Q: The target is cellular retinoic acid-binding protein 1 from Percomorphaceae: MSKPNYSGTFHMIEQENMDEYLAALDINFALRKIVCLLKPTKEITHDPASGAMRIRTLTTFKNFNMDFTIGKEFTEDLGPVDGRTCQTTVDWAGDKLVCVQRGEKEGRGWTHWLEGDKLHLEMRVQDIVAKQVFKKAD

The starting design is a 66-residue minibinder: PKKPMSDEEKEELREELRRGAREFLRLFNESDEDEQDTEEELKEKLEILEEMVEEIMEQFEEEAQQ

Folding the sequences together gives this model.
């Protein structure tokens, strides 16, 4: 079976437990509360032939880019997030994309998957699990 | 256990949120040469942050009432 193509523009419609996730990353109180009110847009460019991906996270205040090739380890600069650097891989698990962010914080990673016109994101660190749901734009 | 905040505690929290929000914007503008805000864009973002601070304050008040 072919793998899904994640390309598209997706607007956040739900989030859960983000404050606890950010707290585990040592993000200060004020910033955590502000971030929890943001409703980011994701713009994903996915080339299924090469496995190259760009995930742009667009917010009211600043935009973020994550560029990688599925299956290829890279050094991820999470300085804008929590001041850390990770050795990161993103791999297929069935139709889901599973990210492992190896560094100081244990169990750090995420999983993206598609369901209909929804993009799901699960973020993990230590024993904390946070979730966001995005709806695909037309 | 949740308890109501005094007026003094509310104002301290509001000021803490404002400081955090302004520092957040300042750090992003300083670290991203390709996305520098104009003076008008920065003013607009600060106004949005003030609205967000008040929304956060309302959330704290609602939690205290539960």

Where do they meet?

A: The binder's two helices cover a largely hydrophobic site, including the target's helical F29, A30, L31, K33, I34 and L37, its loop residues T60 and F61, and its strand residues K62 and F64. All structures and outcomes here are computed, not measured in a lab.

Q: Is the L49E, M52V mutant better, worse or the same as the start?

A: Far worse, by prediction. On binder helix 2, L49 and M52 both touch target I34 and F61, and M52 also reaches L37. The mutant has no reliable placement. Burying a charge or shortening the methionine could each be responsible.

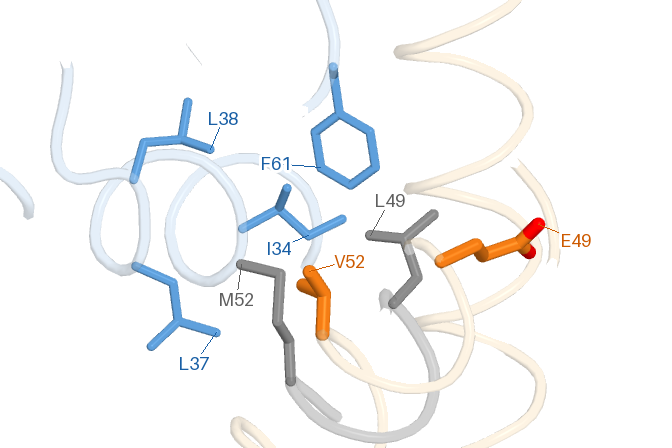
L49E and M52V near target I34, L37, L38 and F61, with old side chains gray, new ones orange and target residues blue. Only one of the repeated predictions is pictured each time, with dashes for its possible hydrogen bonds; the text counts only contacts that most of the models share.

Q: If we swap in A21I, does the binder hold on differently?

A: Yes, it is predicted to lose some hold. On binder helix 1, alanine only grazes target I34, whereas isoleucine rests against A30 and I34, and binder M52 gains target L38. These added contacts don't explain the decline.

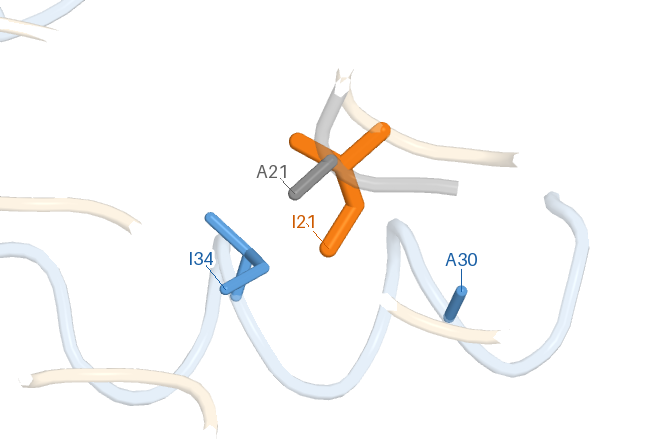
A21I beside target A30 and I34.

Q: Is G20M with I56Y a downgrade?

A: Yes, a large predicted downgrade. Binder G20 lies just beside target A30 and I34, while I56 nestles against target K33, I34 and L37. Both replacements add bulk, so crowding may be why no clear binding mode emerges.

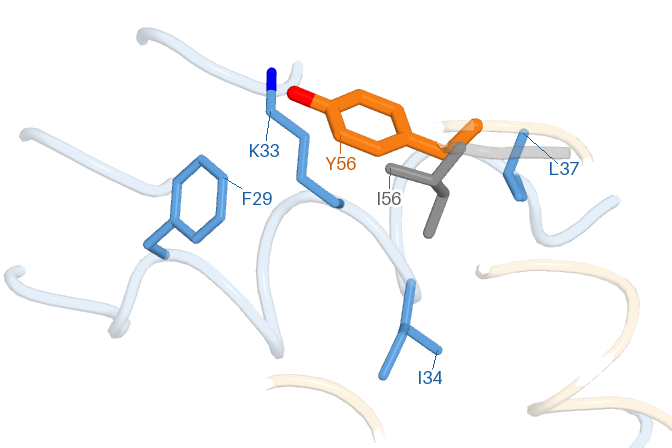
I56Y laid onto the earlier design's pose, with target F29, K33, I34 and L37.

Q: How does K3S compare?

A: About the same in predicted binding. Neither side chain at this binder loop position keeps contact with the target. The starting design remains the current lead.

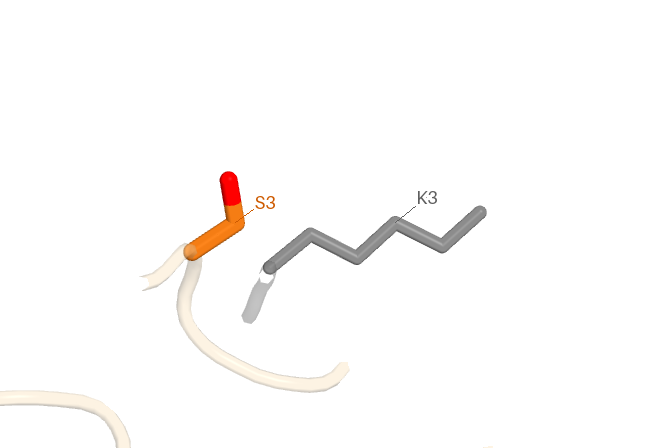
K3S, with no target residue close enough to draw.

Q: Does E16I with K45H change the hold?

A: Yes, it is predicted to hold better, and becomes the current lead. On binder helix 1, E16 leans on target F29, whereas I16 just brushes A30. On helix 2, H45 keeps lysine's packing against target F61 but loses its hydrogen bond to that backbone. Target I34 also trades binder L49 for F24. Histidine's ring may suit the aromatic F61, though neither replacement is isolated here.

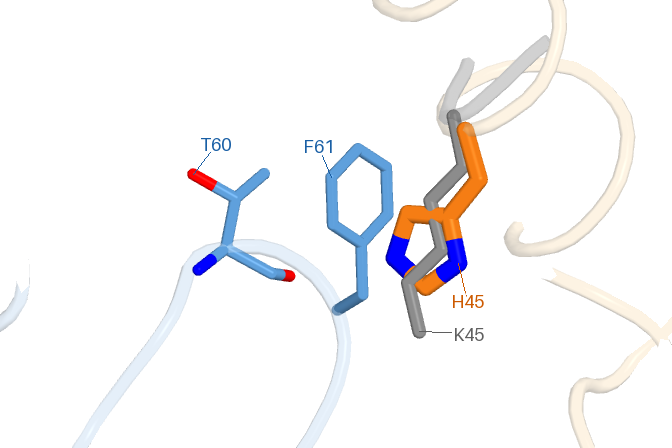
K45H beside target T60 and F61.

Q: Should I48K count as a downgrade?

A: Yes, a predicted downgrade. On binder helix 2, I48 touches target T60 and F61, but lysine keeps only T60. The aromatic ring probably needs that hydrophobic cover.

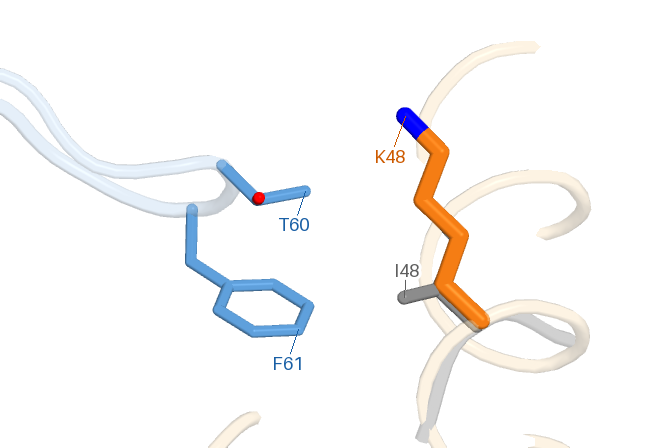
I48K beside target T60 and F61.

Q: Is H45L better, worse or the same?

A: Far worse in the prediction. Binder H45 lies against target F61, and with leucine the binder finds no dependable position. Hydrophobicity alone seems insufficient here.

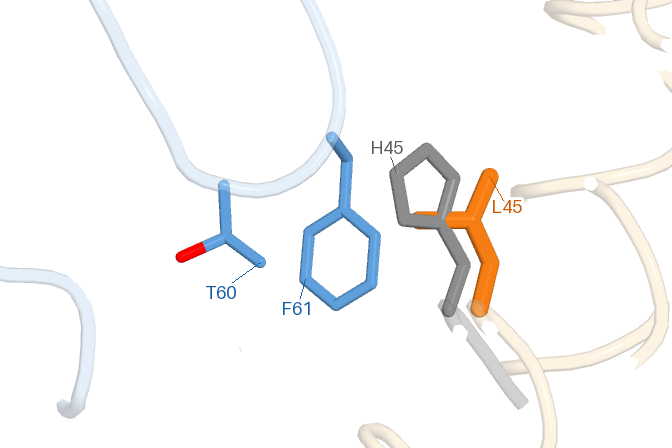
H45L beside target T60 and F61.

Q: With F24L and D37Y, is the grip any different?

A: Yes, the modelled grip improves, and both replacements carry forward. On binder helix 1, L24 keeps target L31 and F61 but gives up I34, while neighboring L25 gains contact with F61. In the binder's loop, D37 has no steady partner, whereas Y37 hydrogen-bonds to the backbone of target F61. The new bond, the repacking or both could help.

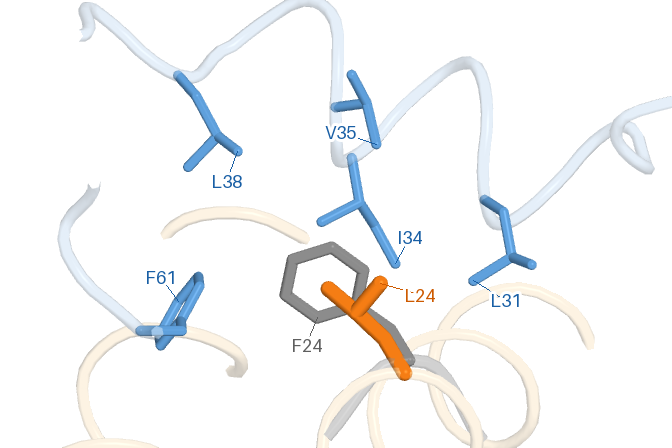
F24L among target L31, I34, V35, L38 and F61.

Q: Is H45Y with Q59I a step down?

A: Yes, a steep predicted drop. In the current lead, H45 meets target F61 and Q59, on helix 2, skims target L37. The mutant cannot be placed confidently. Tyrosine may be too large, but the two effects can't be separated.

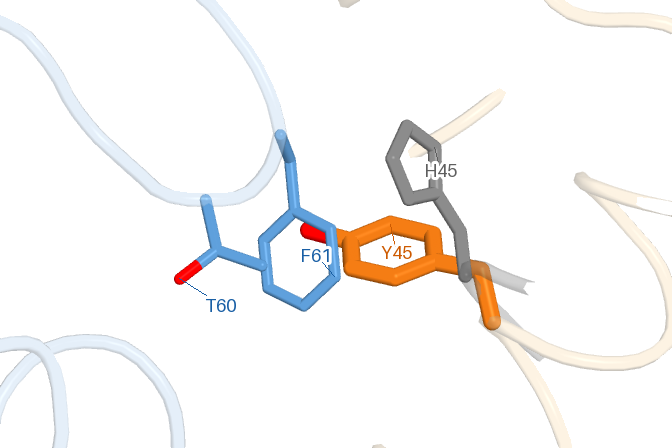
H45Y laid onto the earlier design's pose, with target T60 and F61.

Q: Where does F28E with I48V stand against the current lead?

A: It is computed to be far worse. F28, on binder helix 1, spans target F61, K62 and F64, and binder I48 covers target T60 and F61. Adding charge and trimming hydrophobic surface there plausibly explains why the mutant has no settled pose.

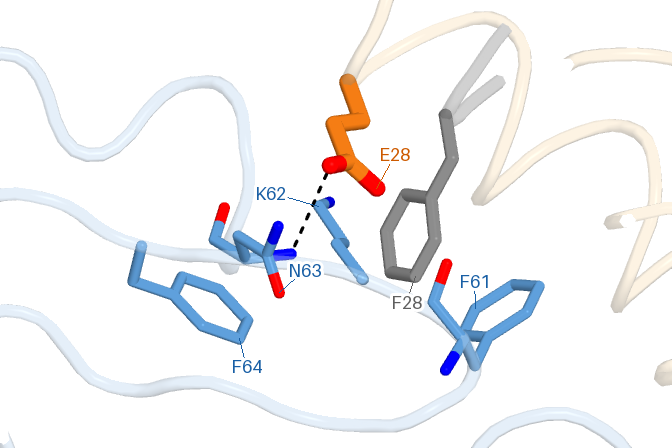
F28E near target F61, K62, N63 and F64.

Q: Do H45M and E55Y alter the hold?

A: Yes, the predicted hold is much weaker. Binder H45 contacts target F61, and E55, on helix 2, lies against target L37. The mutant's placement is uncertain, leaving no new contacts to interpret.

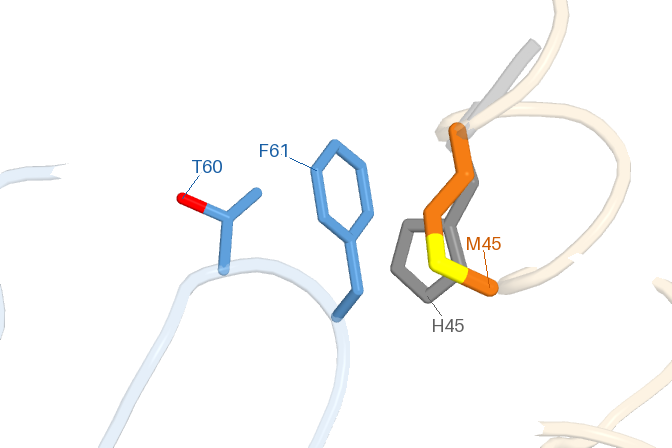
H45M laid onto the earlier design's pose, with target T60 and F61.

Q: Would L25I with H45K be a downgrade?

A: Yes, by prediction. Both binder positions still touch target F61, and lysine adds a hydrogen bond to the backbone of target T60, so the contacts don't account for the loss.

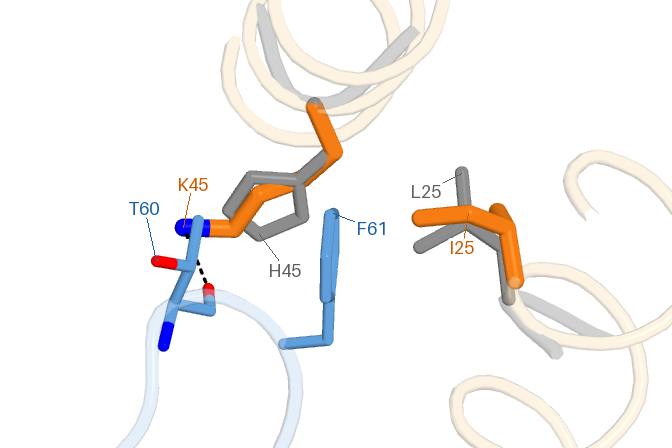
L25I and H45K beside target T60 and F61.

Q: Is I16V with H45V better, worse or the same?

A: Far worse, as modelled. Binder I16 only grazes target F29 and A30, while H45 sits against target F61. No convincing complex forms. Given H45L, losing histidine is the likelier cause, though I16V may contribute.

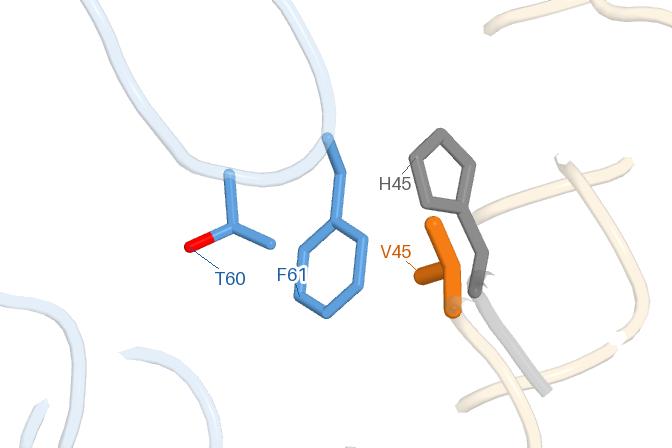
H45V laid onto the earlier design's pose, with target T60 and F61.

Q: If we swap in E23L, does the hold change?

A: Yes, it is expected to hold better, and this mutant becomes the current lead. On binder helix 1, glutamate has no lasting target contact, but leucine reaches target L31, probably extending the hydrophobic interface.

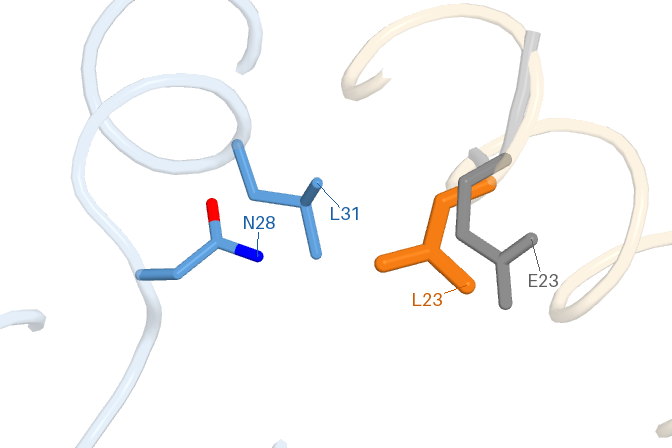
E23L near target N28 and L31.

Q: Is F28K with M52L a downgrade?

A: Yes, a severe one in the prediction. Binder F28 covers target F61, K62 and F64, and binder M52 bridges target L37 and F61. The mutant lacks a trustworthy pose. Lysine may be a poor substitute for the ring, or branched leucine may fit less well than flexible methionine.

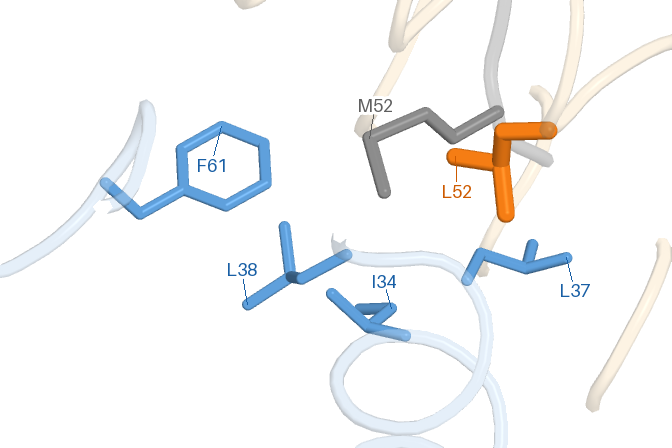
M52L among target I34, L37, L38 and F61.

Q: How does L27I with E33P compare?

A: Better by prediction, and both join the current lead. On binder helix 1, L27 barely reaches target L31, whereas I27 rests on target P80. Binder L24 also firms up against target L31. Binder loop position 33 has no steady target contact either way, though proline might stiffen the loop, so the credit can't be assigned.

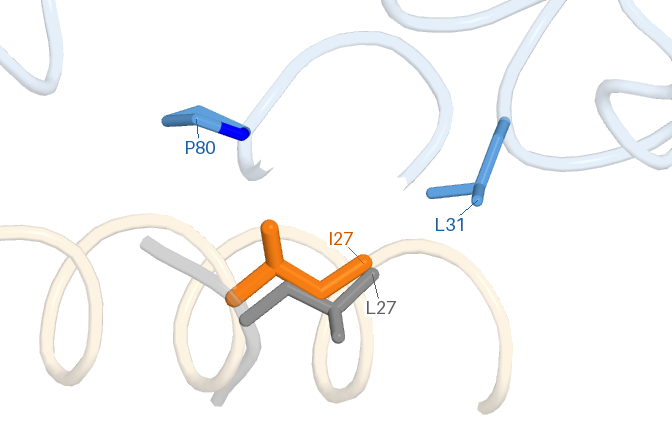
L27I near target L31 and P80.

Q: Does L42A with H45K hold on any differently?

A: Yes, its predicted hold weakens. Position 42, on binder helix 2, has no steady target contact before or after. K45 keeps target F61 and hydrogen-bonds to the T60 backbone, but binder L24 loses target L31 and binder L25 loses target F61. That lost packing may outweigh the bond.

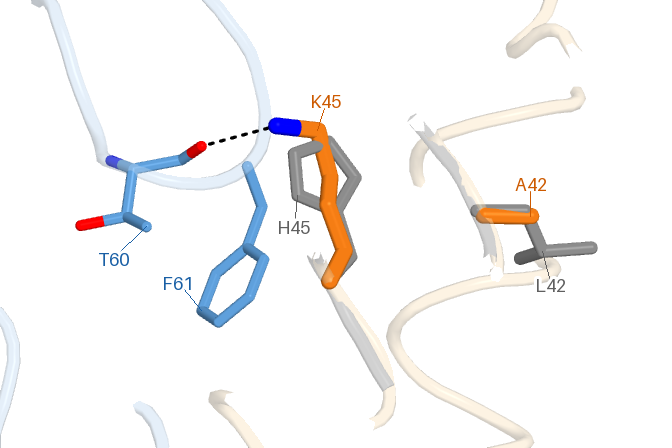
L42A and H45K with target T60 and F61.

Q: Which design is best overall?

A: The one carrying E16I, E23L, F24L, L27I, E33P, D37Y and K45H: PKKPMSDEEKEELREILRRGARLLLRIFNESDPDEQYTEEELKEHLEILEEMVEEIMEQFEEEAQQ

It is predicted to bind far better than the start, with a confidently modelled interface.

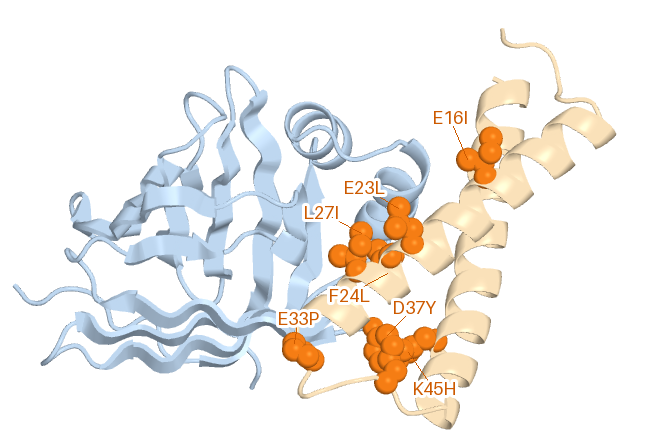
The final complex, with the target pale blue, the binder pale orange and side chains that differ from the start as orange spheres.

Q: What does this target want from a binder?

A: The predictions favor surrounding target F61 with hydrophobic side chains, here binder L24, L25, F28, I48, L49 and M52, plus histidine at 45 and a backbone hydrogen bond from Y37. Along the target's helix from F29 to L37, they favor nonpolar cover from binder L13, L17, L23, I56 and F60, with I27 reaching out to target P80.

They disfavor lysine at binder position 48, isoleucine at 21 and leucine at 45, and every other mutant that drops H45 also falls behind. Charges at 28 or 49, extra bulk at 20 or 56 and replacements of M52 look risky too, although that evidence comes only from paired changes.